Side-chain changes in a minibinder against an Abi family protein

The target is an Abi family protein from Bacillota.

Target sequence: MAKPFLTYDQQLDKLINGKKLCITDCEKAKEILRDIGYFSLIGGYKTPFINPMTRVYEDNTAFEDIYALYQFDLALRELVFKYLCQIERKLR

Starting minibinder sequence: SNPLDAFLRRARKLMDGQNQFLDDVVEASGGDGDVERIVRAAKRDVNATFDQFVREVRAREAAANQ

A model of the two together, with the target as the first chain:
């Protein structure tokens, strides 16, 4: 069964009211979700913030913390990619 | 236990994954000297990026506690 389609406003509502996530700037959060995708961002980086007993985010967890972890991982991957290009030229 | 510590542990695991991948690249090259040199530079940059991230996160936490 296909999962229900959600608008970005519905996605934020689920995070705030369903999962207890703090979101400081909702318009910015929607832009981030539009650009990255809900499953890529939330599904990929939520685990350290989820309370294992309640299955909601730990108290005072902010969307911005999840985004910061995503941005850090992306920065590492881009940095490594730069060096892989150098290695590729050497190994021809 | 401490949410900040869990956050930083996750970030460290991401860094460790990249450093391990880079070590695997050296192994796959047969220990090629140019590849080893490039990987050494890459790991320095990866580690510096993590150290900067930790400093920024800790500075934000300290400011929030003021």
């Amino acid at each position: 069964m296909a999962k229900p389609f959600l608008t970005y406003d519905q996605q934020l509502d689920k995070l705030i009211n369903g999962k207890k996530l703090c979101i400081t700037d909702c318009e910015k959060a929607k832009e981030i979700l539009r650009d990255i995708g809900y499953f890529s961002l939330i599904g990929g980086y939520k685990t350290p913030f989820i309370n294992p007993m309640t299955r909601v985010y730990e108290d005072n967890t902010a969307f911005e913390d999840i985004y910061a972890l995503y941005q850090f991982d992306l920065a590492l991957r881009e940095l490594v990619f730069k060096y892989l290009c150098q290695i590729e030229r050497k190994l021809r | 236990s401490n949410p900040l510590d869990a956050f930083l542990r996750r970030a460290r695991k991401l860094m460790d994954g990249q450093n391990q991948f880079l070590d695997d690249v050296v192994e796959a090259s047969g220990g090629d000297g140019d590849v080893e040199r490039i990987v050494r530079a890459a790991k320095r940059d990866v580690n510096a990026t993590f150290d900067q991230f930790v400093r920024e996160v800790r500075a934000r936490e300290a400011a929030a506690n003021q």

All structures here, and the effect of every change, are computed predictions rather than measurements.

1. With the starting design as the baseline, V25T leaves the modelled interface about the same. Val25, in the binder's first helix, rests against target Ile87, and threonine does too. The two side chains have nearly the same branched shape, with a hydroxyl in place of a methyl group, which probably explains why the site accepts the added polarity. The baseline keeps valine.

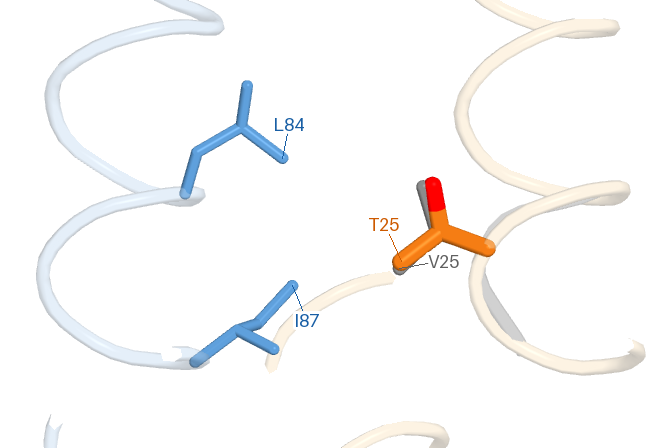
V25T beside target Leu84 and Ile87, with the old side chain in gray, the new one in orange and the target's residues in blue. Throughout, dashed lines are the polar contacts of just the one model drawn; the description keeps to bonds found in a majority of the models.

2. I38V, in the binder's second helix, makes no appreciable difference to the modelled interface. Isoleucine lies against target Tyr83, Gln86 and Ile87. Valine, one carbon smaller, holds on to Tyr83 and Ile87 and touches Lys90 instead of Gln86. The smaller hydrophobic side chain seems to cover this patch adequately, but it offers no advantage and is not adopted.

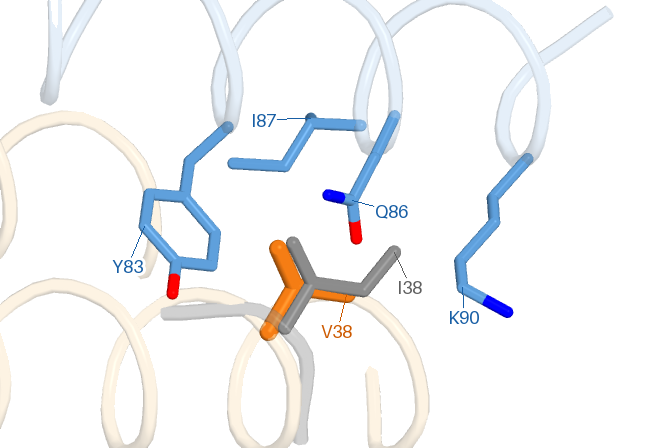
I38V with target Tyr83, Gln86, Ile87 and Lys90.

3. The modelled interface holds steady with D34W. Binder Asp34, in the second helix, contacts target Lys90, and tryptophan has the same partner. An acid can complement a lysine's charge, while an aromatic ring can lie along its hydrocarbon stem. Here the much larger ring finds no additional target residue to touch, and aspartate stays.

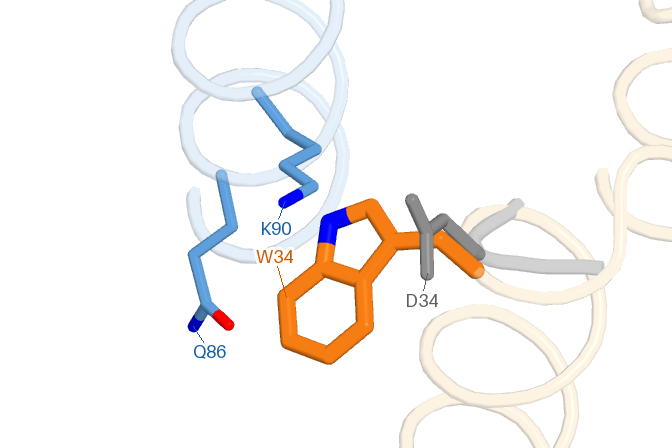
D34W near target Gln86 and Lys90.

4. With L14W, the modelled interface deteriorates sharply. Leu14, in the binder's first helix, nestles among target Leu69, Phe72 and Asp73. Tryptophan keeps Phe72, reaches Leu76 and forms a hydrogen bond to Asp73, but gives up Leu69. The effects spread: binder Arg10 also loses target Leu69, binder Leu22 loses target Val80, and binder Val46 comes against target Leu76. The likely reading is that the bulky ring does not fit a leucine-sized space and shifts the way the helices sit. A new hydrogen bond does not make up for that, and the baseline retains Leu14.

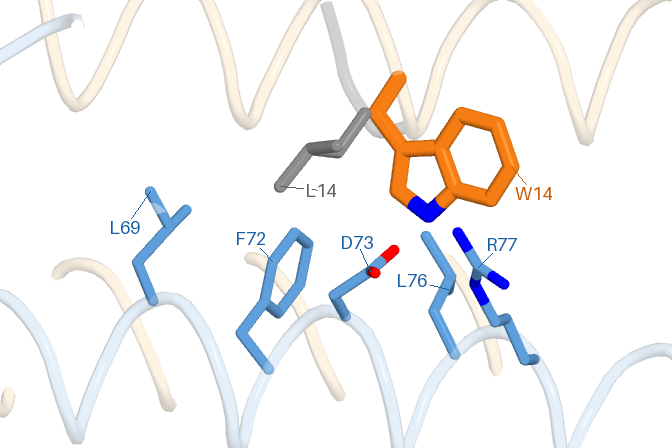
L14W among target Leu69, Phe72, Asp73, Leu76 and Arg77.

5. D34Y gives a modelled interface on a par with the baseline. Tyrosine meets target Lys90, just as aspartate and tryptophan do. Since either aromatic residue can replace the acid without evident cost, the negative charge at binder position 34 appears to contribute little. The change is set aside.

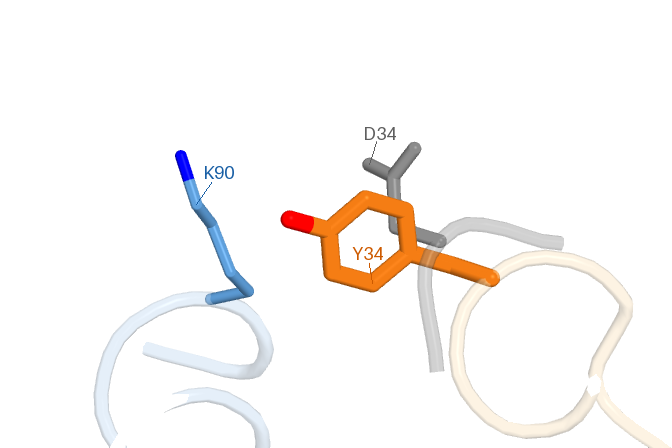
D34Y next to target Lys90.

6. The variant I38E leaves the modelled interface essentially unchanged. Glutamate loses isoleucine's contacts with target Tyr83 and Gln86, remains against Ile87, and forms a salt bridge with Lys90. This may be an even trade, in which a charge pair compensates for lost hydrophobic packing. Salt bridges near solvent often bring only modest returns, because both partners already interact well with water. Binder Ile38 stays.

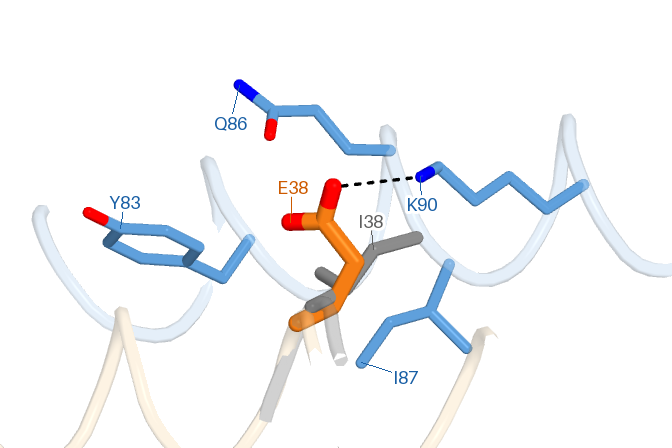
I38E with target Tyr83, Gln86, Ile87 and Lys90.

7. At the same position, I38M neither helps nor harms the modelled interface. The long, flexible methionine touches target Gln86, Ile87 and Lys90, and lets go of Tyr83. Every residue tried at binder position 38 keeps contact with target Ile87, while the surrounding partners vary, which suggests a site with several equally workable arrangements. The baseline is still the starting design.

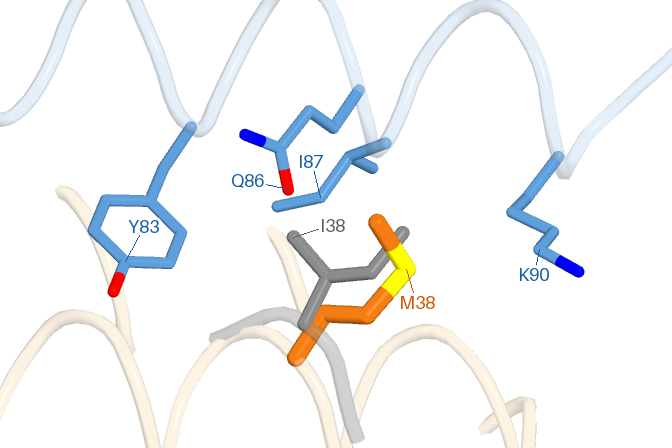
I38M alongside target Tyr83, Gln86, Ile87 and Lys90.

8. A42I causes the modelled interface to deteriorate severely. Ala42, in the binder's second helix, sits against target Tyr83. Isoleucine still touches that ring, but binder Ala41 and Asp45 no longer pack against it, and binder Leu22 loses target Val80. A methyl group probably allows a close approach to the tyrosine, whereas a larger branched side chain acts as a wedge. An alanine at an interface does not always mark a space to be filled. Ala42 is retained.

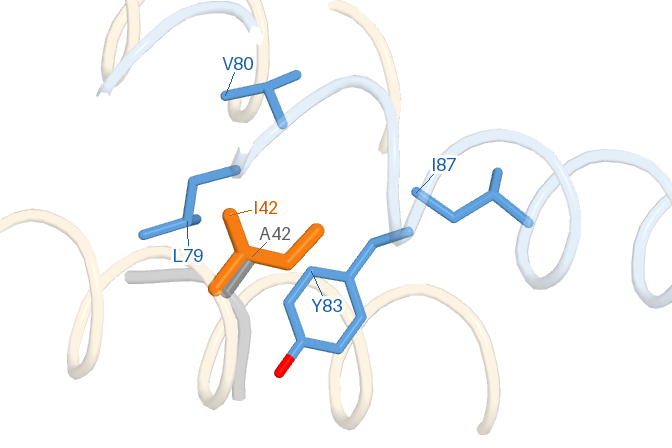
A42I with target Leu79, Val80, Tyr83 and Ile87.

9. With R10A, the modelled interface improves. Arg10, in the binder's first helix, lies against target Pro48 and Leu69 without forming a salt bridge. Alanine keeps both partners, while elsewhere binder Phe53 loses its contact with target Ala68. No new contact accounts for the gain. One plausible inference is that a long, charged side chain is awkward against this nonpolar patch and a small one sits more comfortably. R10A is carried forward into the baseline.

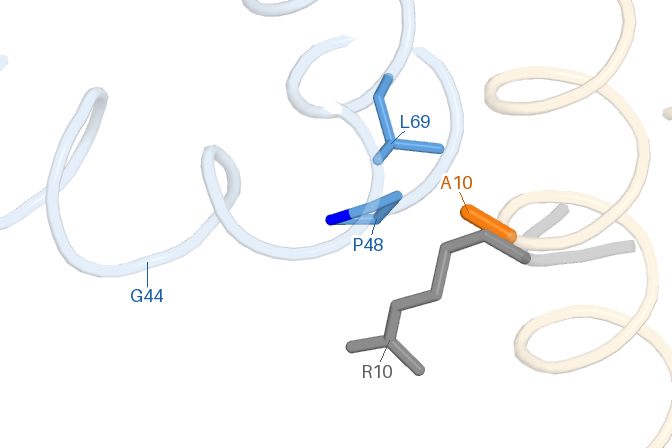
R10A near target Gly44, Pro48 and Leu69.

10. On the baseline carrying R10A, R60M has no clear effect on the modelled interface. Position 60 lies near the end of the binder's second helix, and in this comparison neither arginine nor methionine makes a lasting contact with the target. Binder Ala41 slips away from target Tyr83 without evident cost, so the loss of that contact alone is unlikely to explain the result of A42I. Arginine remains.

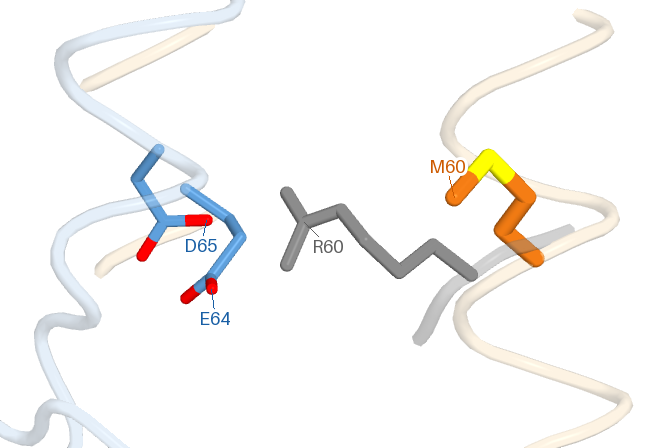
R60M with target Glu64 and Asp65.

11. F7L improves the modelled interface. In the baseline, Phe7 of the binder's first helix contacts target Phe49, Ala68 and Leu69. Leucine keeps Phe49 and Leu69 but leaves Ala68, which binder Phe53 now touches again. At the far end, binder Val35 loses target Leu91. Leucine may supply the hydrophobic surface this patch needs with less crowding, letting the second helix settle beside it, although the contacts do not establish this. The baseline now carries both F7L and R10A.

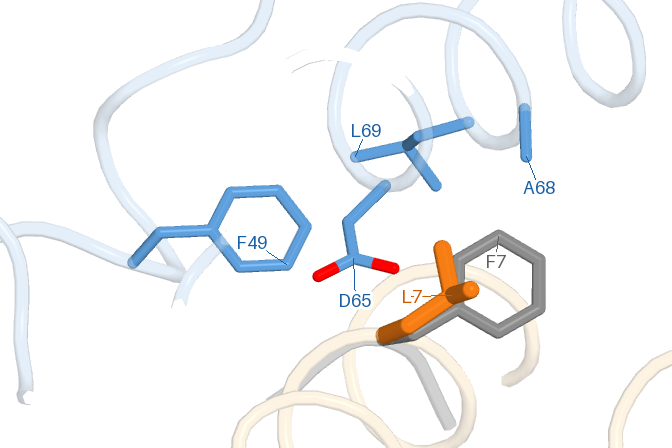
F7L among target Phe49, Asp65, Ala68 and Leu69.

12. Against this new baseline, F53H leaves the modelled interface much as it is. Histidine, in the binder's second helix, takes over phenylalanine's contacts with target Ala68 and Phe72. Binder Leu7 also reaches target Ala68, and binder Val35 regains target Leu91, with no net benefit. A smaller, more polar ring apparently serves about as well here. Phenylalanine is kept.

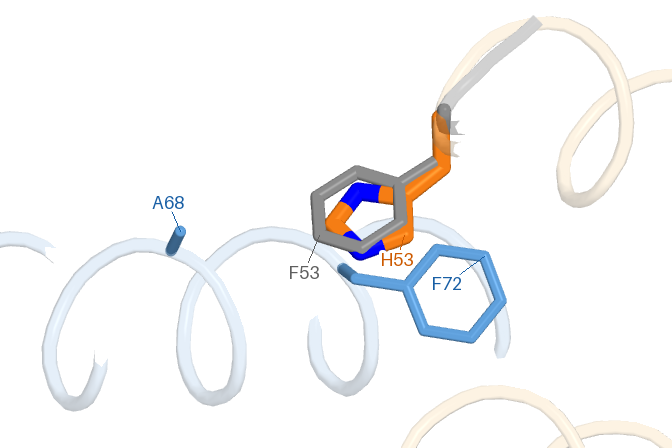
F53H beside target Ala68 and Phe72.

13. The modelled interface is comparable with F50A. Phe50, in the binder's second helix, touches target Phe72, and alanine still does so despite lacking the ring. Binder Val35 again picks up target Leu91. Other binder residues, including Ala11, Leu14 and Phe53, also surround target Phe72, which may be why this large side chain is dispensable. The change is not carried forward.

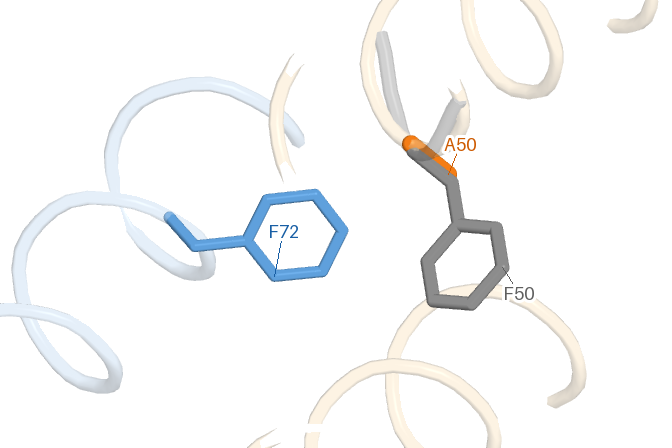
F50A next to target Phe72.

14. D34M produces no real shift in the quality of the modelled interface. Methionine lies against target Lys90, as aspartate does, and binder Val35 recovers its contact with target Leu91. Acidic, aromatic and flexible nonpolar side chains all behave alike at binder position 34, as might be expected on the rim of an interface. Aspartate stays in the baseline.

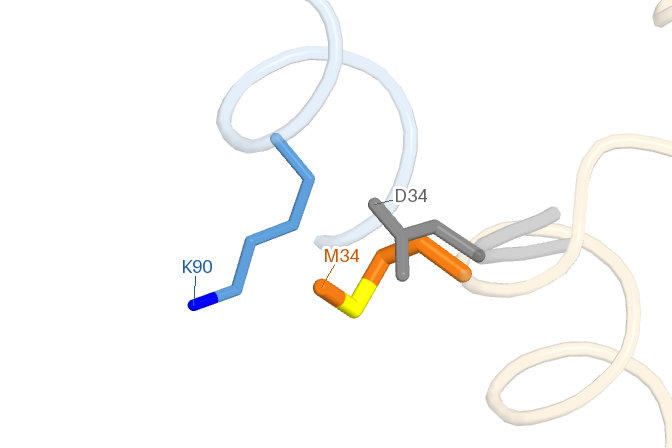
D34M beside target Lys90.

15. Reversing a charge with D45R leaves the modelled interface level with the baseline. Asp45, in the binder's second helix, rests against target Leu79 and Tyr83 and forms a hydrogen bond to the tyrosine. Arginine reproduces all of these interactions. Elsewhere, binder Val35 gains target Leu91 and binder Ala41 loses target Tyr83. A tyrosine hydroxyl can both donate and accept hydrogen bonds, which could explain why either charge suits this site. Asp45 is retained.

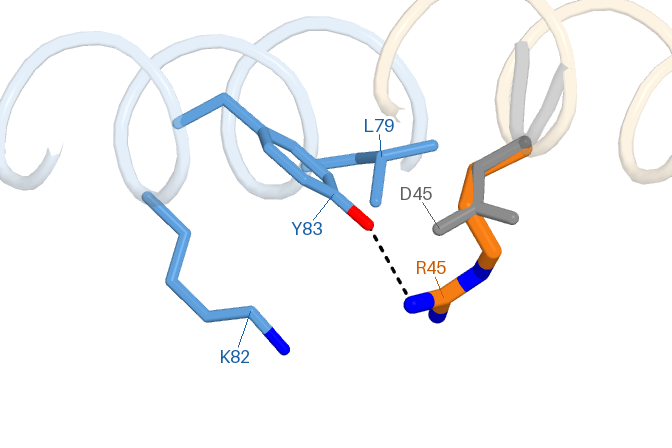
D45R with target Leu79, Lys82 and Tyr83.

16. With A10L, the modelled interface deteriorates greatly. Leucine touches the same target residues as alanine, Pro48 and Leu69, so the contacts alone do not explain the loss. Alanine outperforms both the charged arginine and the nonpolar leucine at binder position 10, which points to size as the more likely constraint: the first helix may need to pass very close to the target here. The baseline keeps Ala10.

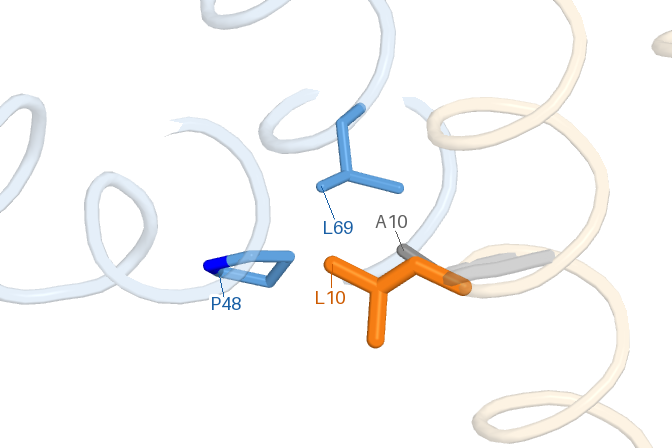
A10L next to target Pro48 and Leu69.

The best design of the series carries F7L and R10A, and its modelled interface is far better than that of the starting design.

Final sequence: SNPLDALLRAARKLMDGQNQFLDDVVEASGGDGDVERIVRAAKRDVNATFDQFVREVRAREAAANQ

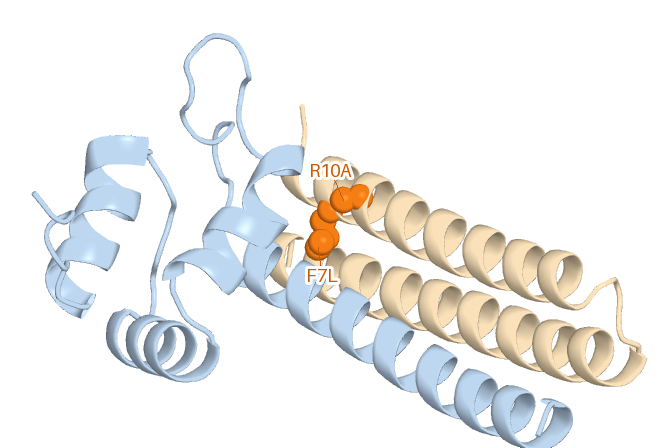
The whole final complex, with the target in pale blue, the binder in pale orange and the side chains changed by F7L and R10A as orange spheres.

In the final complex, which is predicted with confidence, both binder helices cover a largely hydrophobic stripe on the target. On the first helix, the predictions favor leucine over phenylalanine at position 7, against target Phe49 and Leu69, and alanine at position 10, against target Pro48 and Leu69. They also favor keeping leucine at position 14, among target Leu69, Phe72 and Asp73. On the second helix, they favor alanine at position 42, facing target Tyr83. Binder Gln18, Phe21, Leu22, Val46 and Thr49 cover the middle of the stripe around target Leu76, Val80 and Leu84, but no variant tests their preferences.

Other binder positions are more permissive, at least when changed singly. Position 25 accepts valine or threonine, position 45 a hydrogen-bonding side chain of either charge, position 50 phenylalanine or alanine, and position 53 phenylalanine or histidine. Positions 34 and 38 take both acidic and nonpolar residues. Binder Arg60 forms a salt bridge with target Asp65 in the final model, though replacing it on an earlier baseline makes little difference.

What the predictions disfavor most is extra bulk where the fit already appears close: leucine at binder position 10, tryptophan at 14 and isoleucine at 42. At these sites they favor small or medium nonpolar side chains, which probably let both helices lie snugly against the target.